Researcher: The surface this nanobody covers on the phage tail assembly protein of Acidovorax sp. HDW3 takes in a short strand, a helix and the loop that follows it.

The target sequence is: MTEAPARARASVQLQEPIVRGAQRIETLAILRPRTADLRGLALTELLQMKADTVAAVLPRITEPSILRHEVDAMDPADLLACAVEVTGFLVPKAVTASQAE

The starting nanobody is: QVQLVESGGGLVQPGGSLRLSCAASGIISGILNRGWYRQAPGKQRELVARSSSTGGTIYADSVKGRFTISRDNDKSTVYLQMNSLKPEDTAVYYCNILQWNDRSGLYVRSWGQGTQVTVSS

How do they meet?

Modeller: Every structure and binding effect here is computed, not measured, and numbering is sequential along each chain, not by an antibody scheme. The binder's CDR2 runs beside target strand R9 to S11 and reaches helix residue E85. CDR1 meets the helix at V84 and T87, while CDR3 and the framework hold the loop around K93.

Researcher: What does T57H/I58V do in CDR2?

Modeller: Predicted binding is stronger, and this mutant becomes the incumbent. H57 keeps the backbone hydrogen bond to target S11, and V58 still rests against target R9, A10 and F89. Binder R50 gains contact with target F89 and a hydrogen bond to the E85 backbone. The smaller valine may let R50 settle closer, though the two substitutions can't be separated.

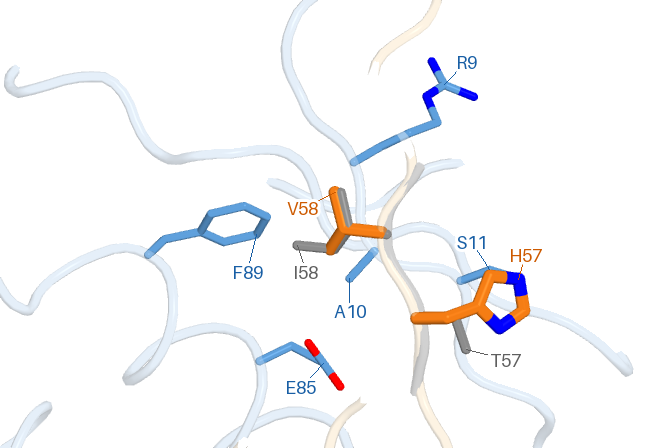
T57H and I58V near target R9, A10, S11, E85 and F89, with old side chains gray, new ones orange and target residues blue. Here and below, any dashes link polar atoms that lie close in one sampled model; the text counts only contacts that most of the models share.

Researcher: And G56L/R103Y, in CDR2 and CDR3?

Modeller: Predicted binding is much weaker, with no reliable placement of the binder. G56 grazes target S11 and E85, and binder R103 lies against target E101. Leucine may crowd the strand, or tyrosine may give up a useful charge attraction.

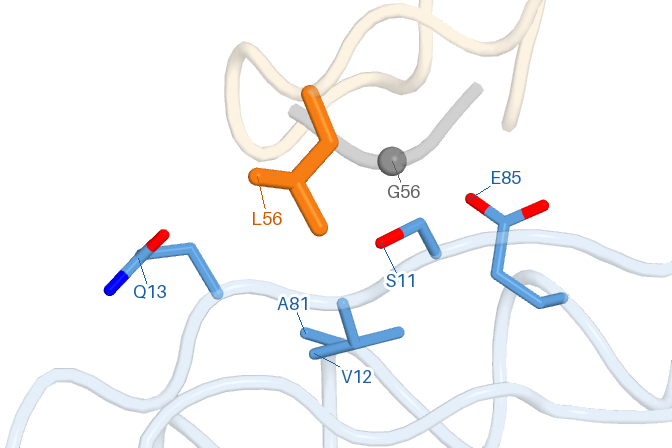
G56L beside target S11, V12, Q13 and E85.

Researcher: What about H57I/V58I?

Modeller: It sharply reduces predicted binding. Both positions keep their contacts, but binder R50 loses the two it had gained. That fits valine leaving room for R50, although the isoleucine at 57 may contribute too.

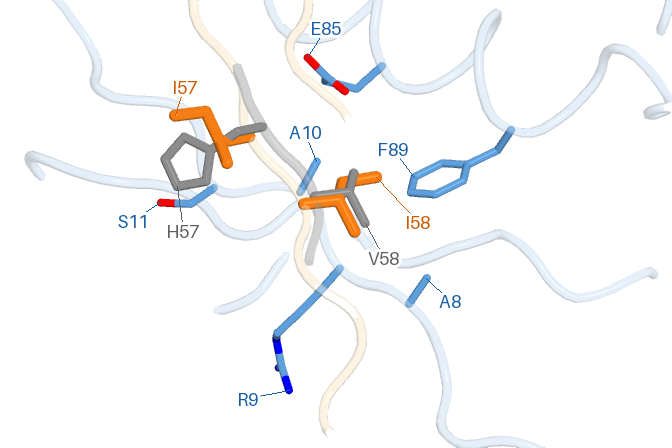
H57I and V58I beside target R9, A10, S11 and F89.

Researcher: Suppose both become aromatic, with H57Y/V58W?

Modeller: Predicted binding is far weaker. Y57 adds contact with target S11, and W58 reaches target A8 and hydrogen-bonds to the R9 backbone. However, position 58 no longer touches target F89, and binder R50 loses its bond to the E85 backbone. Tryptophan may be too bulky to fit between strand and helix.

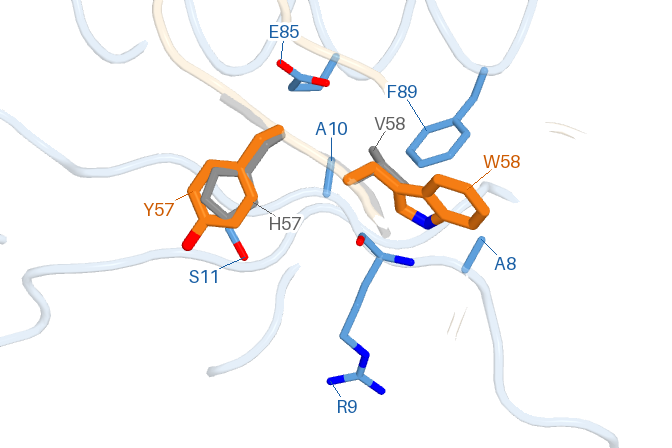
H57Y and V58W with target A8, R9, A10, S11 and F89.

Researcher: How does V58I/Y107R fare?

Modeller: Predicted binding is greatly reduced, and the complex is uncertain. In the incumbent, Y107 of CDR3 leans on target M49 and T87. Arginine would put a charge on that largely nonpolar patch, but the extra bulk at 58 is also suspect.

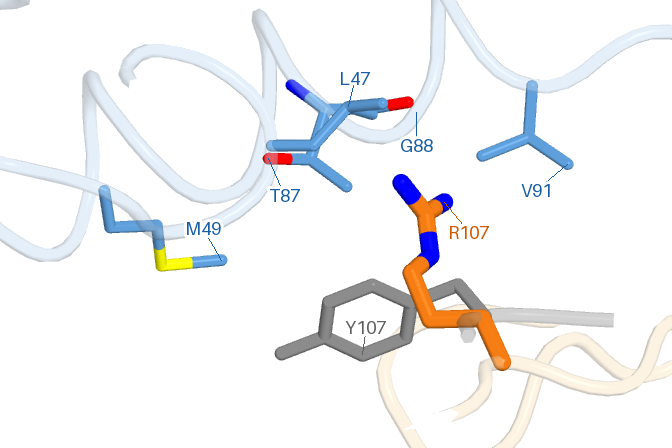
Y107R laid onto the incumbent's pose, near target L47, M49 and T87.

Researcher: What happens with L32R/R109Y, in CDR1 and CDR3?

Modeller: Much weaker predicted binding, without a dependable pose. Binder L32 covers target M49, V84 and T87, an unlikely home for a charge. Binder R109 hydrogen-bonds to the backbone of target G88, V91 and P92 and pairs backbones with V95. Tyrosine cannot match arginine's several hydrogen-bond donors, so either substitution could be responsible.

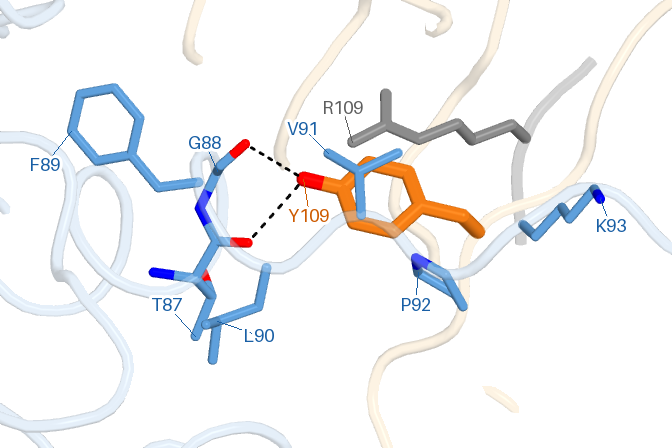
R109Y among target G88, V91, P92 and K93.

Researcher: And H57T/R109F?

Modeller: Predicted binding is again greatly reduced, and no convincing complex forms. Threonine at 57 bonds to target S11 in the starting design, so suspicion falls more on F109, whose ring offers no hydrogen bonds to the target loop.

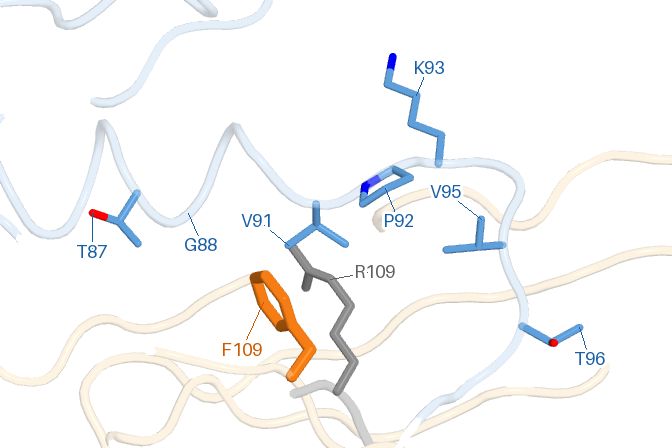
R109F near target G88, V91, P92 and V95.

Researcher: What if both substitutions are in CDR3, as in S104N/R109F?

Modeller: This mutant also has far weaker predicted binding and no trustworthy pose. Binder S104 touches only target A100. Losing R109 is the feature shared with the previous two mutants, making it the likelier cause.

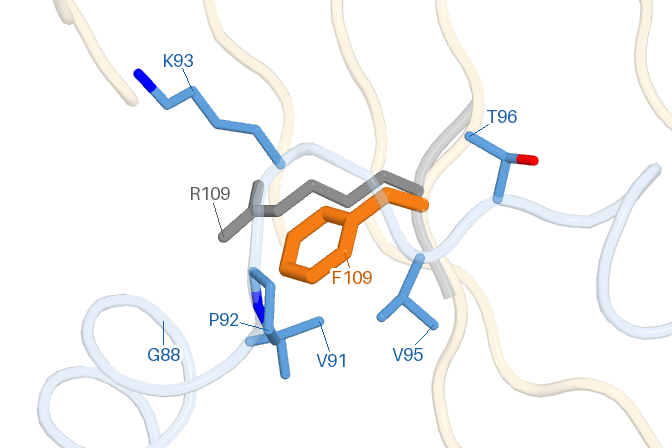
R109F laid onto the incumbent's pose, by target G88, V91, P92 and K93.

Researcher: What does L32G/V108E give?

Modeller: Predicted binding is weaker. G32 only brushes target V84, and E108 in CDR3 only brushes target V95, where valine covered V95 to A97. Binder R109 loses its bonds to target G88 and V95. Binder Y107 gains target L47, but that apparently doesn't make up for two lost hydrophobic side chains.

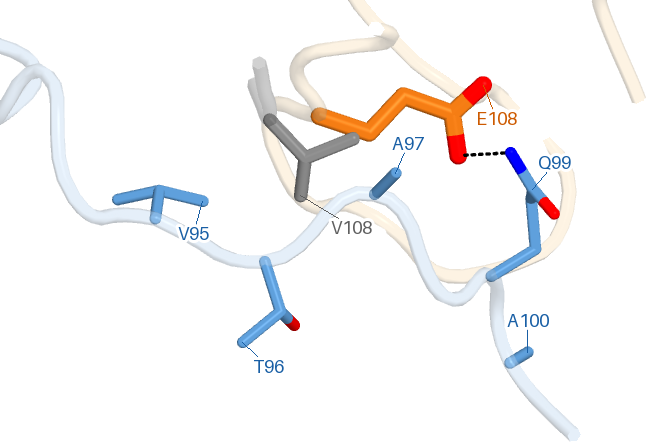
V108E beside target V95, T96 and A97.

Researcher: And L32N/V108P at the same positions?

Modeller: Predicted binding is much reduced, and the binder shifts. N32 has no lasting contact, while P108 keeps only target V95. Framework Y37 and R45 let go of target K93, and binder R50 loses its bond to G88, though new contacts form elsewhere. Asparagine probably suits the nonpolar helix face poorly, and proline may distort CDR3.

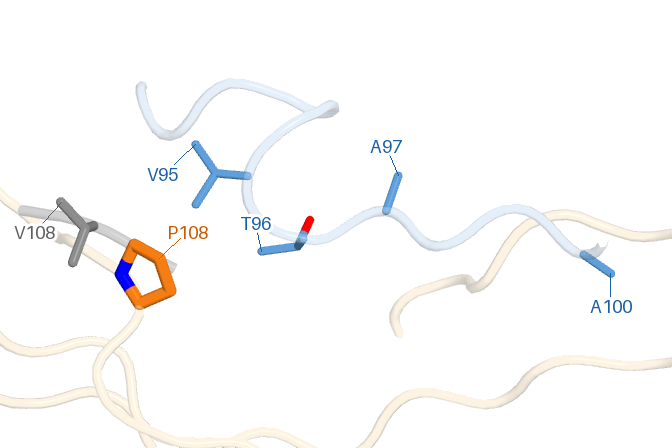
V108P beside target V95, T96 and A97.

Researcher: How about Y107F/R109F?

Modeller: Predicted binding is far weaker here, with the binder displaced. F107 sits against target L47 and M49 and bonds to the L47 backbone. F109 finds target T87, L90 and V91, but the arginine's hydrogen bonds are gone, as is the hold of framework Y37 and R45 on target K93. Nonpolar contact seems a poor replacement for that network.

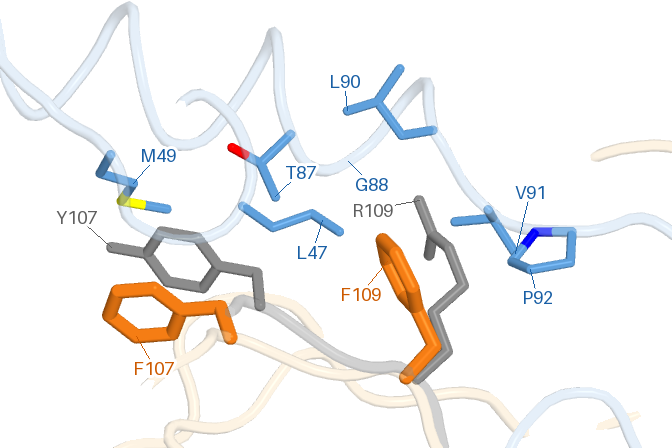
Y107F and R109F near target L47, M49, T87, L90 and V91, with the old binder laid onto the new pose.

Researcher: Back in CDR2, what does G56P/Y59K do?

Modeller: It greatly reduces predicted binding and leaves the placement unresolved. Both original residues touch the target only lightly, so contacts explain little. Proline could restrict a backbone that needs glycine's freedom, and lysine would bring a like charge near target R9.

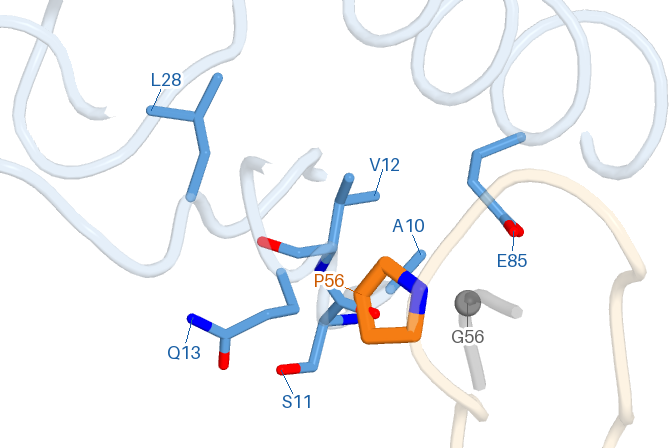
G56P laid onto the incumbent's pose, near target A10, S11, V12 and E85.

Researcher: And R50N/S104M?

Modeller: Much weaker predicted binding follows, with no settled pose. R50 in CDR2 makes a salt bridge to target E85, bonds to the E85 and G88 backbones and touches F89. Asparagine lacks both the reach and the charge, which probably matters more than the change at peripheral 104.

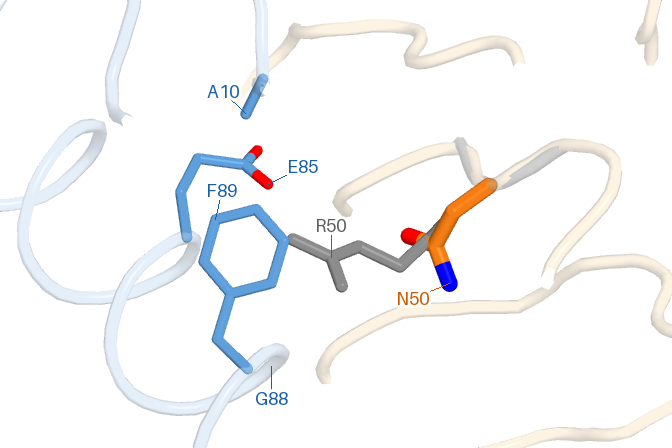
R50N laid onto the incumbent's pose, facing target E85, G88 and F89.

Researcher: What comes of S52Y/R103T?

Modeller: Predicted binding is sharply reduced, and the binder can't be placed with confidence. S52 in CDR2 hydrogen-bonds to target E85, where a tyrosine ring may not fit. Threonine also removes the positive charge beside target E101, so the cause is ambiguous.

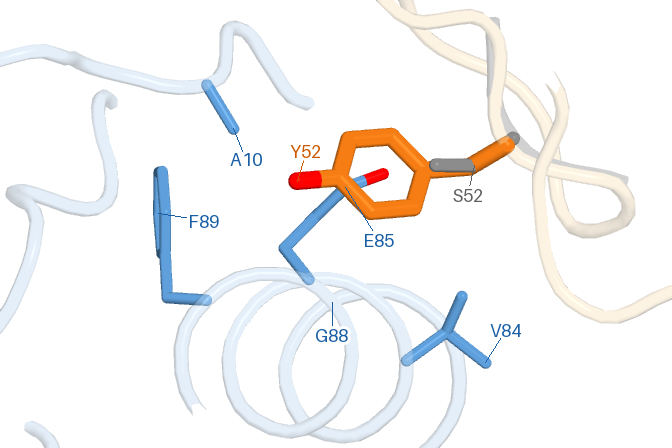
S52Y laid onto the incumbent's pose, near target V84, E85 and G88.

Researcher: What about H57Y/S104R?

Modeller: Predicted binding is improved, and this is the new incumbent. Y57 keeps the backbone bond to target S11 and adds packing and another hydrogen bond there. R104 leaves target A100 and only skims T96. Binder Y107 gains target L47 and V91, including a bond to the L47 backbone, while binder L32 loses M49 and binder V108 loses V95. Neither substitution is isolated, but the result suggests tryptophan was the trouble in H57Y/V58W.

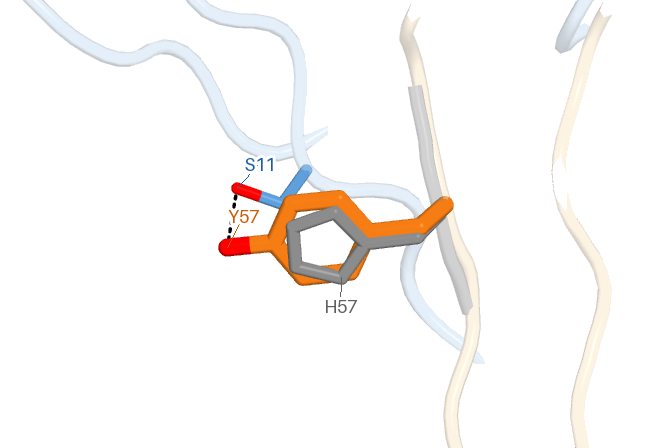
H57Y beside target S11.

Researcher: From there, what does T54I/Y107V do?

Modeller: It makes predicted binding far weaker, with no credible pose. T54 in CDR2 rests on target L80 and A81, and binder Y107 spans target L47, T87 and V91. Valine is probably too short for that span, and isoleucine may crowd the helix.

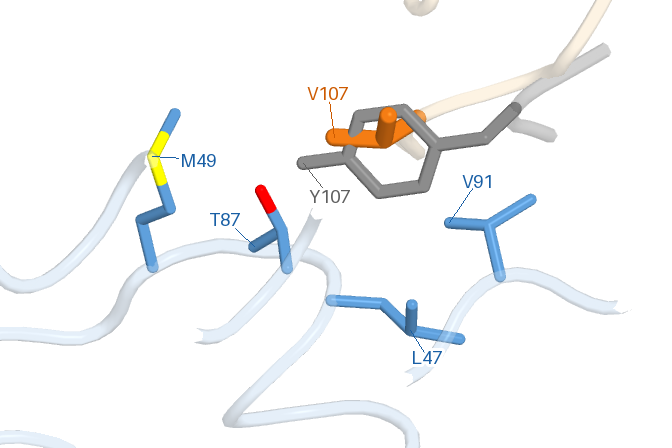
Y107V near target L47, M49, T87 and V91.

Researcher: And L32I/Y107E?

Modeller: Predicted binding is greatly reduced. I32 makes only slight contact with target V84 and T87, so shape may matter as well as hydrophobicity. E107 keeps the tyrosine's neighbours but loses the bond to the target L47 backbone, and its charge probably suits that patch poorly.

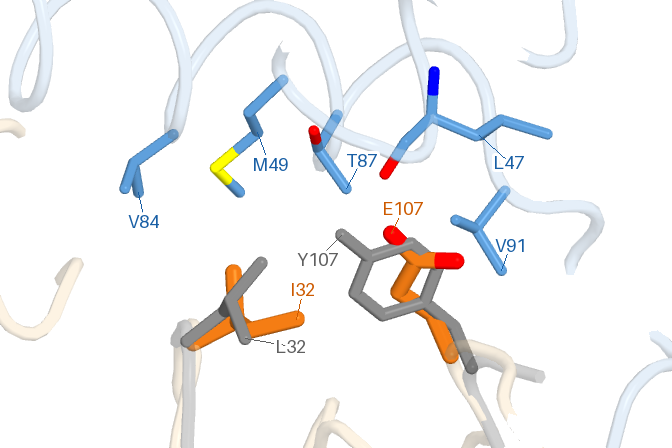
L32I and Y107E among target L47, V84, T87 and V91.

Researcher: How does L32T/S52K compare?

Modeller: Its predicted binding is much weaker, and its pose is unreliable. Threonine offers target V84 and T87 less nonpolar surface than leucine. Lysine could in principle pair with target E85, but it may be too long for serine's place, with binder R50 already supplying a charge.

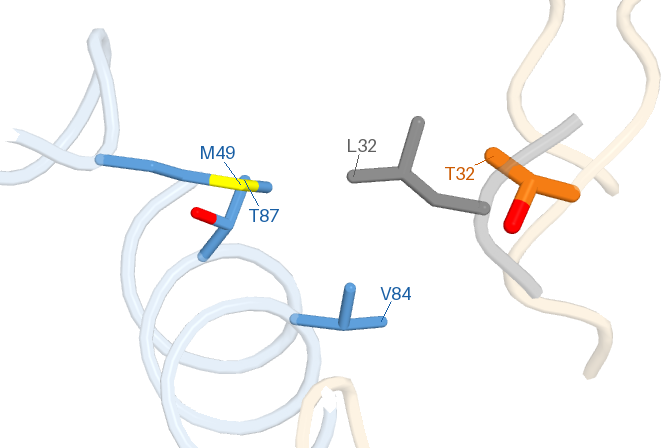
L32T laid onto the incumbent's pose, near target M49, V84 and T87.

Researcher: What does G56N/S110T do?

Modeller: Predicted binding is strongly reduced. Binder position 110 has no stable target contact either way. N56 reaches target S11 and V12 and bonds to the Q13 backbone, but binder Y57 loses its packing and extra hydrogen bond with S11. A side chain at 56 may disturb its neighbour's fit.

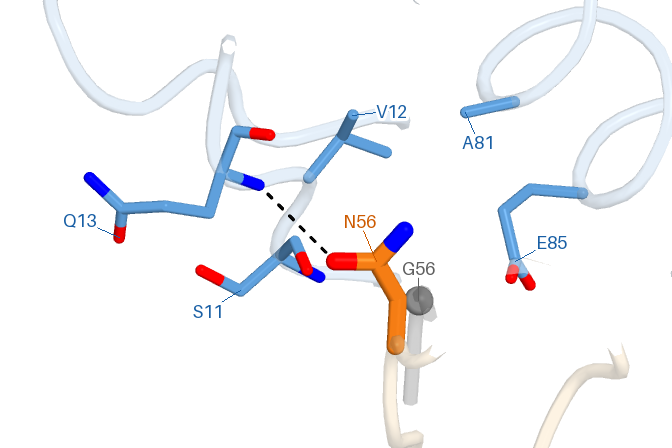
G56N beside target S11, V12 and Q13.

Researcher: Which design comes out best overall?

Modeller: The incumbent from H57Y/S104R, which carries T57Y/I58V/S104R relative to the start. Its predicted binding is much stronger than the starting design's, and its modelled interface is confident.

Its sequence is: QVQLVESGGGLVQPGGSLRLSCAASGIISGILNRGWYRQAPGKQRELVARSSSTGGYVYADSVKGRFTISRDNDKSTVYLQMNSLKPEDTAVYYCNILQWNDRRGLYVRSWGQGTQVTVSS

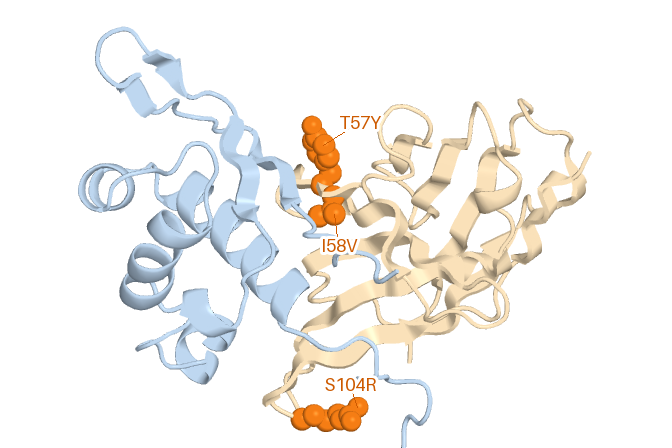
The final complex, with the target pale blue, the binder pale orange and the side chains that differ from the start as orange spheres.

Researcher: So what does this target want from a binder?

Modeller: The predictions favor two arginines as anchors: R50 against target E85 and the helix backbone, and R109 bonded to the backbone of target G88, V91 and P92. Framework Y37, R45 and W111 hold target K93. Along the target strand, the binder does best with glycine at 56, tyrosine at 57 and a compact valine at 58, while a small serine at 52 bonds to target E85. The nonpolar patches favor leucine at 32, tyrosine at 107 and valine at 108. R104 comes with the best design, but its own contribution is unclear.

Because the substitutions come in pairs, the cautions are inferences: avoid aromatics at 109, a short neutral residue at 50, added bulk at 52, 56 or 58, and charge at 32, 107 or 108. New contacts tend not to improve predicted binding when they cost the existing hydrogen bonds.